Client: The target is a phage tail assembly chaperone from Fructilactobacillus: MATLKLNLQNIGLKNTISLKKTVENRKKFSKLALKMNDVQIESTQEQLKELDDDTDVKIAELREKLAKTDSLVESVKLKKEIKRMNLQRELNELEKTPEDAKKAESLIDEMNQGLIDALGLSDEQADEFNSYAPSTFEIAQAVSYINSRFAGMSDADFKTATKEQSGAPQDPKAS

The starting nanobody, numbered sequentially, is: QVQLQESGGGLVQPGGSLRLSCAASGTDIRLNVMGWYRQAPGKERELVASISLNNFTIYAESVEGRFTISRDNVKNTLYLQMNSLKPEDTAMYYCRDFNEDSWGQGTQVTVSS

Co-folded model of the target and the binder:
């Protein structure tokens, strides 16, 4: 049964990890890769919701009215309305930020545990991983590297790739 | 049966752009590691770019910042957008499905001054 030797020093694992080239193992890492897409999809959808919010347009319209009015009373009313809309936006962002942070932390924890389980890490290796505390980017690199190796991509292929974008593992021993 | 068909190659002047396409059948490229290779005359075939299941991309140093790999999961098509083309980019370009160890027949890109 063929095995893959994986260099995962970029996520804090000192020793090479060996995994059997089975459909079951491949599926574990494919599932992790797809879960990472879900995280990115969610972040992107939130950005799209912010673009669909027309508050900036409404404020711009109020500022145009403010620039054209000669009435002191109306000017004060418009300034207050603009201020209210800005404060309400700020309040909404403050109230959402703790909940978004909790959700992001939960997804990161699920990804980290999923990777520990799929790699079959011993308690000592899991401690290495957790003490290193890989970033989400480093986890994405590792998951991409593992899936590519299961797909037949060699460590030499990663050696020819750009370091800034791929962050490929530094040990090119396996093919 | 997996089939990969490249298109979009051609003759272009330095500084120009081309977009290569690789239409796939018999496989779901969303679930696979996909890539572009190139081979210039007298050279070994080299990896240009790859894209993984989690949309992580890898580029050869020589094309970084100029080329972009992407895919359309609805059309099951892999793309390579090539900008700021140079004479040294002249090569036959091949689409590869790593999971199926499958290659297309290639499309020629020629950049001449």

Consultant: All structures and outcomes here are computed predictions, not measurements.

Client: What does L53K do to the binder?

Consultant: L53, in CDR2, lies against target S30, A33 and N147, and its backbone hydrogen-bonds to N37. The mutant ranks far below the starting design, with no reliable placement on the target. Lysine probably brings a charge into a spot better suited to a nonpolar side chain.

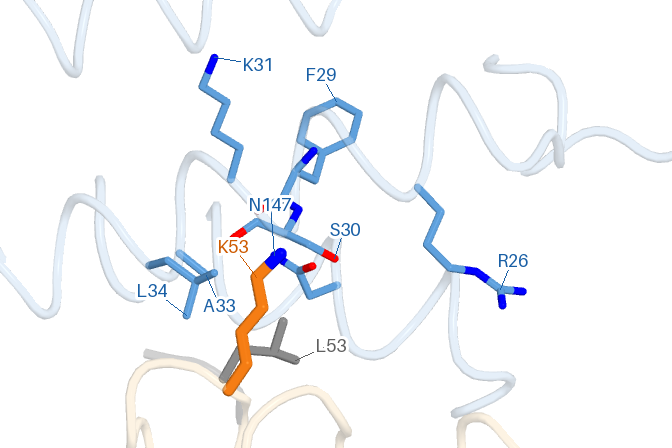
L53K is laid onto the earlier pose near target S30, A33 and N147, with the old side chain gray, the new one orange and target residues blue. These views use one predicted model apiece and draw its polar contacts as dashes; the discussion ignores those that don't recur across predictions.

Client: What about V33D?

Consultant: V33, in CDR1, rests on target A151. Computed binding goes down sharply, and the binder's position becomes uncertain. Burying a carboxylate against alanine's methyl group is likely costly.

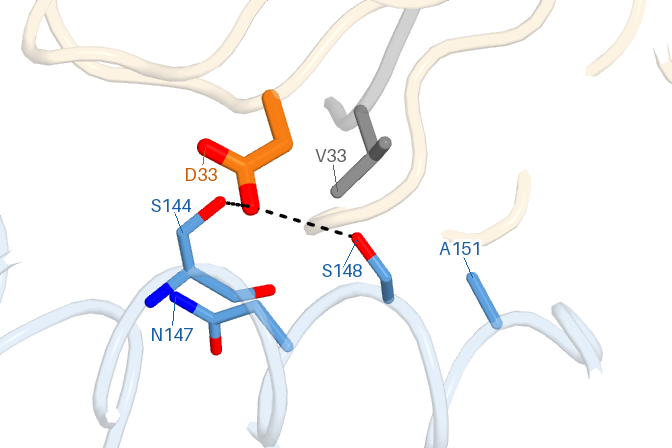
V33D is shown with target S144, N147, S148 and A151.

Client: And V33S?

Consultant: This replaces the same valine beside target A151. It also ranks far worse, without a dependable pose. Serine is uncharged, so the two mutants together suggest that valine's nonpolar bulk matters.

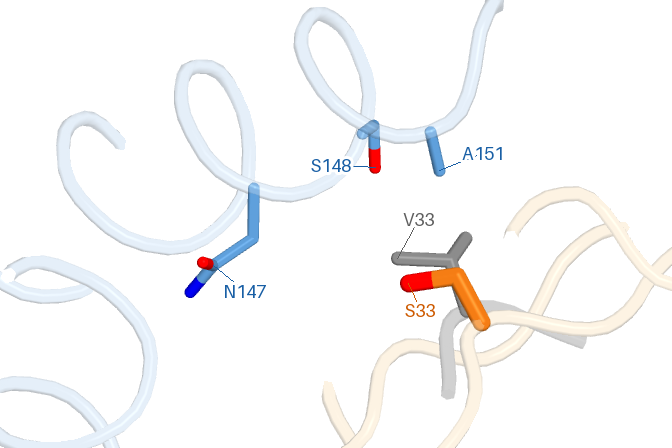
V33S appears beside target N147, S148 and A151.

Client: How does S52D+F56M+Y59E fare?

Consultant: In CDR2, S52 hydrogen-bonds to target S144, F56 covers target F137, A140, Q141 and S144, and Y59 grazes target A161 and Q165. The mutant scores far below the starting design and cannot be placed reliably. Losing the F56 ring or adding negative charges could be responsible, but the effects cannot be separated.

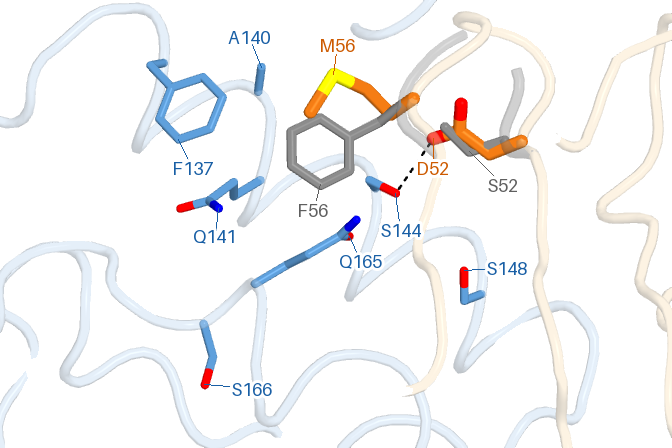
F56M and S52D are shown with target F137, A140, Q141 and S144.

Client: What happens with N55G?

Consultant: N55, in CDR2, only brushes target N37. The edit is predicted to weaken binding greatly, leaving no trustworthy pose. So light a contact does not explain that, though glycine may make the loop too flexible.

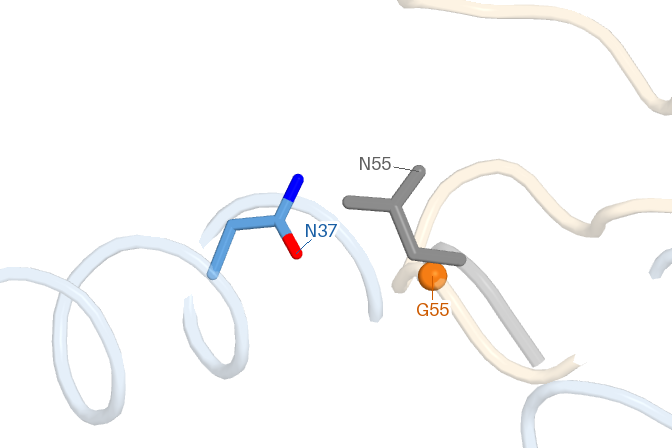
N55G is shown next to target N37.

Client: And T57P?

Consultant: T57, also in CDR2, has marginal contact with target Q165. This mutant ranks higher and becomes the running best. Proline makes no lasting target contact, but the backbone of binder F56 gains a hydrogen bond to target S144. Meanwhile, binder S52 loses its hydrogen bond to that serine, and binder L53 loses contact with target N147. Proline restricts the backbone, so it may favor a loop shape that fits the target helix.

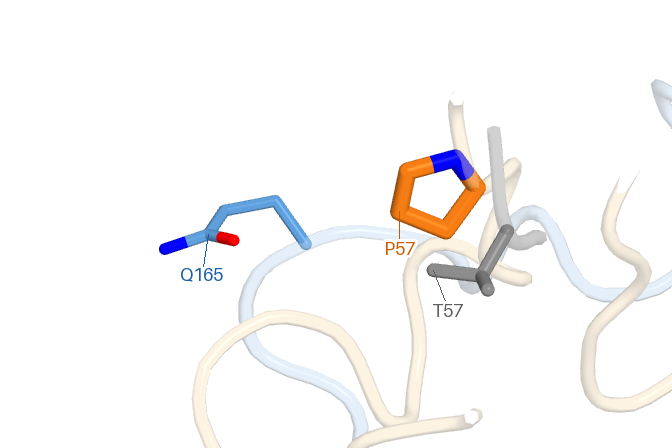
T57P is shown with target Q165.

Client: What does adding S52A+I58T+N99F do?

Consultant: Binder S52 sits against target S144 and binder I58 against target F158, while N99, in CDR3, just reaches target R26 and A151. Computed binding goes up, and all three edits join T57P in the running best. A52 meets target S144 and N147, T58 retains target F158, and F99 lies against target R26 and A151. Binder S50 also gains contact with target M153, and binder E61 forms a salt bridge with target K163. A closer fit may explain the gain, but this mutant alone cannot credit any one edit.

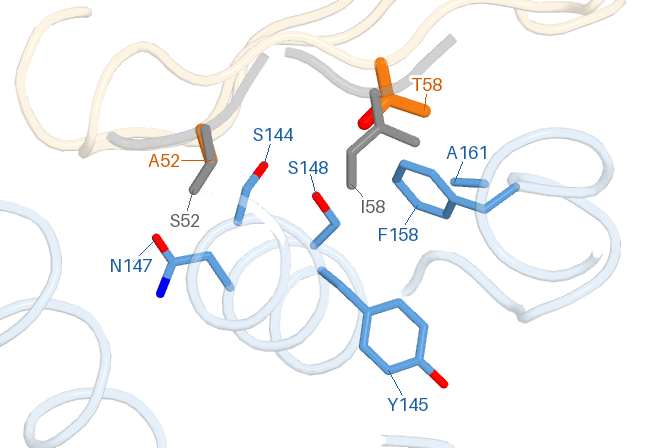
I58T and S52A appear with target S144, N147 and F158.

Client: What about L31V?

Consultant: L31, in CDR1, leans on target L34. The mutant ranks far lower than the running best. Valine hardly reaches that leucine, suggesting that this nonpolar contact needs the longer side chain. Binder E61 also loses its salt bridge.

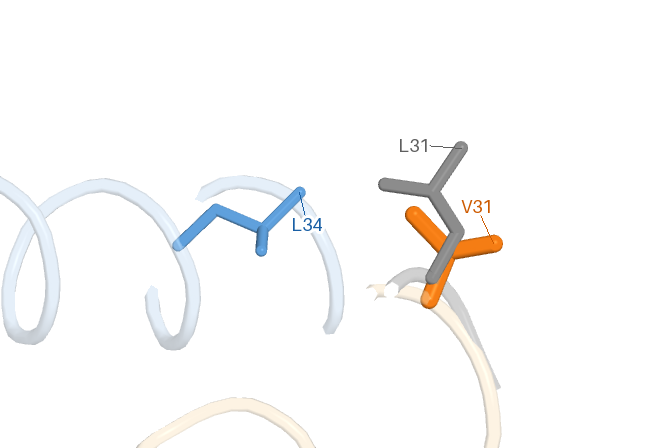
L31V is shown beside target L34.

Client: What if A52S puts the serine back?

Consultant: Binder A52 nestles against target S144 and N147. The reversal scores below the running best. Serine regains its hydrogen bond to target S144, but the N147 contact and binder E61's salt bridge are lost. This isolates a benefit from alanine, perhaps because the hydrogen bond does not repay the cost of stripping water from serine's hydroxyl.

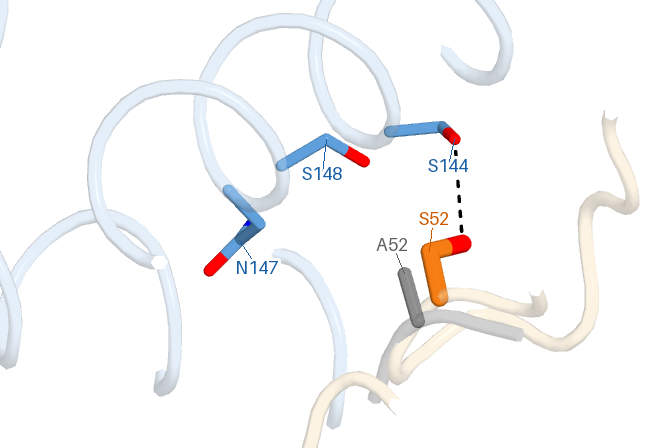
A52S is shown among target S144, N147 and S148.

Client: How does F99Y compare?

Consultant: Binder F99 contacts target R26 and A151. The mutant ranks about level with the running best, which keeps F99. Tyrosine holds both contacts, so its hydroxyl seems to add little. Binder E61's salt bridge disappears here too, suggesting that it contributes little.

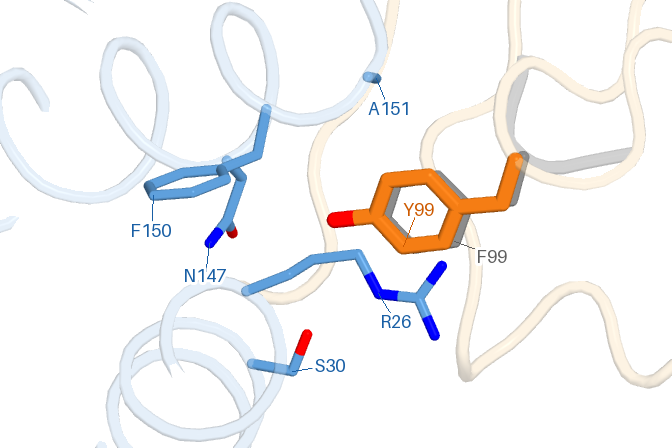
F99Y appears with target R26, F150 and A151.

Client: And N54R+F98M+F99G?

Consultant: N54, in CDR2, touches target A33 and M36 and hydrogen-bonds to the backbone of target A140. In CDR3, F98 rests on target A151 and M153, and F99 on target R26 and A151. Computed binding drops steeply, and no convincing pose emerges. Arginine may crowd the asparagine's site, and removing both rings sacrifices nonpolar surface, but no single edit can be blamed.

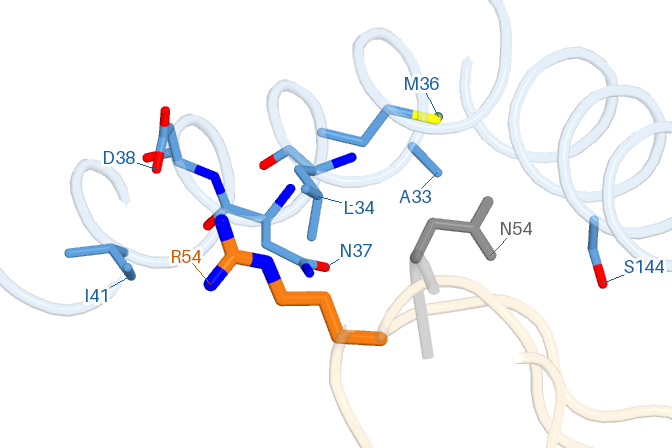
N54R is laid onto the earlier pose near target A33, M36 and N37.

Client: What comes of V33G+F56M+Y59V?

Consultant: Binder V33 now meets target N147, S148 and A151. Binder F56 spans target F137, A140, Q141 and S144, with its backbone bonded to S144, while binder Y59 skims target T160. The mutant ranks far worse than the running best, and its placement is unresolved. Losing the valine side chain and the F56 ring plausibly leaves gaps along the target helix, although their individual costs are unknown.

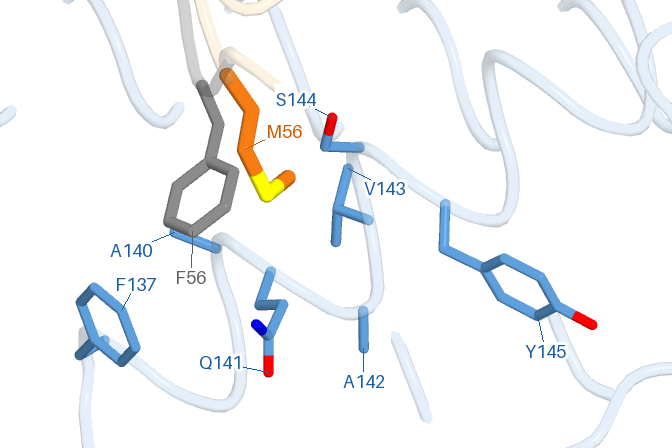
F56M is overlaid on the earlier pose beside target F137, A140, Q141 and S144.

Client: What about A52S+T58I+F98Y?

Consultant: Binder A52 touches target S144 and N147, binder T58 touches target F158, and binder F98 touches target A151 and M153. Together the edits are predicted to weaken binding greatly. S52 hydrogen-bonds to target S144 but loses N147, I58 reaches target S144 as well as F158, and Y98 keeps the ring's contacts. Binder E61's salt bridge is absent. A52S alone costs less, so T58I, F98Y or both probably add to the loss, though the contacts do not show how.

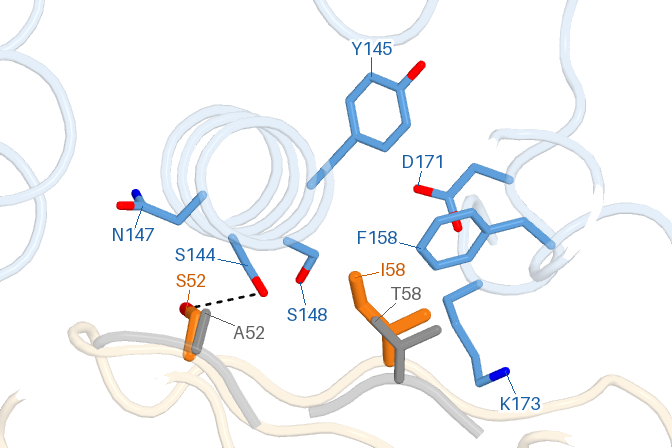
T58I and A52S are shown with target S144, N147 and F158.

Client: And S50G+L53V+N54T?

Consultant: In CDR2, S50 contacts target M153, and L53 lies on target S30 and L34 with a backbone hydrogen bond to N37. Binder N54 meets target A33, M36 and the A140 backbone. The mutant scores far below the running best, with no clear bound arrangement. Valine and threonine branch close to the backbone and may distort this loop, while glycine removes a contacting side chain, but the causes remain entangled.

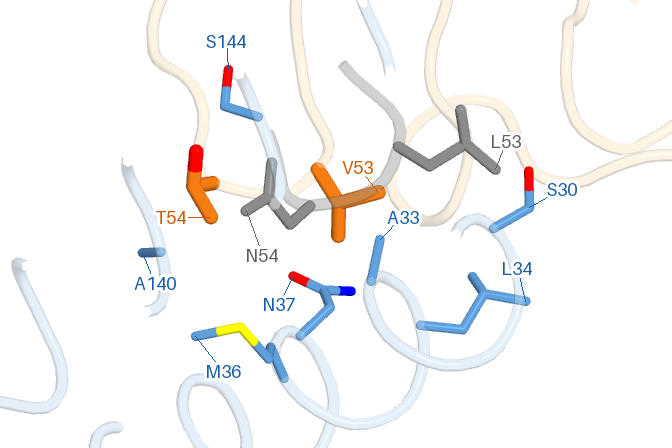
N54T and L53V appear with target S30, A33, M36, N37 and A140.

Client: What does F99D do?

Consultant: The ring of binder F99 lies against target R26 and A151. The edit is predicted to strengthen binding and enters the running best. D99 forms a salt bridge with target R26, while its A151 contact and binder E61's salt bridge are lost. Pairing with arginine's positive charge apparently suits this position better than either aromatic ring does.

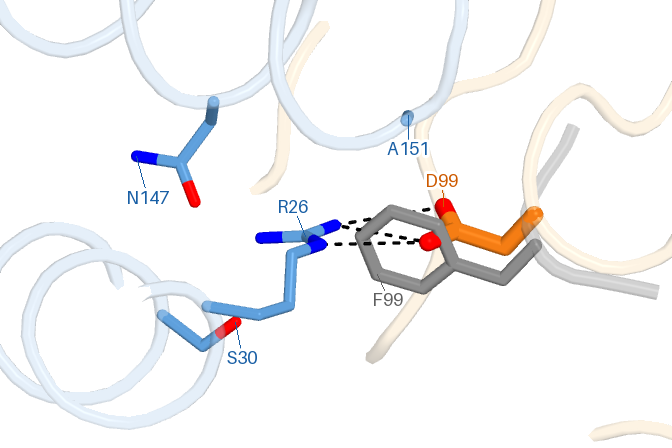
F99D is shown with target R26, S30, N147 and A151.

Client: Which design is best overall?

Consultant: The one carrying S52A+T57P+I58T+F99D. It ranks far higher than the start, with moderate confidence in its predicted interface: QVQLQESGGGLVQPGGSLRLSCAASGTDIRLNVMGWYRQAPGKERELVASIALNNFPTYAESVEGRFTISRDNVKNTLYLQMNSLKPEDTAMYYCRDFDEDSWGQGTQVTVSS

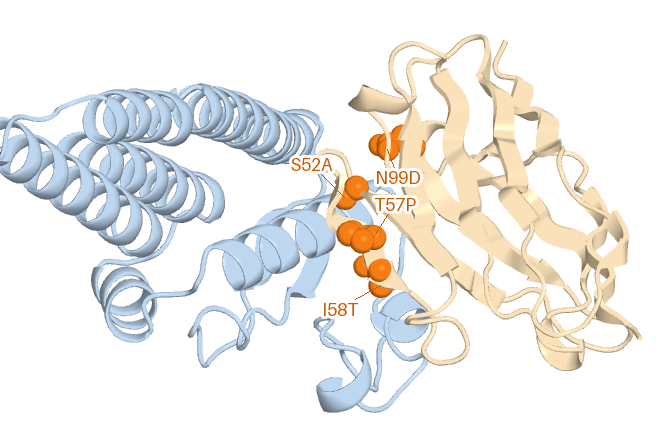
The whole final complex shows the target in pale blue, the binder in pale orange and side chains that differ from the start as orange spheres.

Client: What does this target want from a binder?

Consultant: The predictions favor a largely nonpolar surface against the target's helices, centered on CDR2. On the binder, that means aromatic F56 over target F137, A140, Q141 and S144, small A52 against target S144, and leucine at 53 beside target S30. Binder V33 and F98 cover target A151, with F98 also reaching target M153.

The favored polar contacts are specific: binder N54 bonds to the target A140 backbone, binder N55 and the L53 backbone bond to target N37, and binder D99 pairs with target R26. Proline is preferred at binder position 57, probably for loop shape. Binder T58 sits on target F158, though its own benefit is not isolated.

The predictions argue against giving the binder lysine at 53, aspartate or serine at 33, glycine at 55, valine at 31 or serine at 52. Replacing binder N54, F56 or F98 also looks risky, but that evidence comes only from combined edits.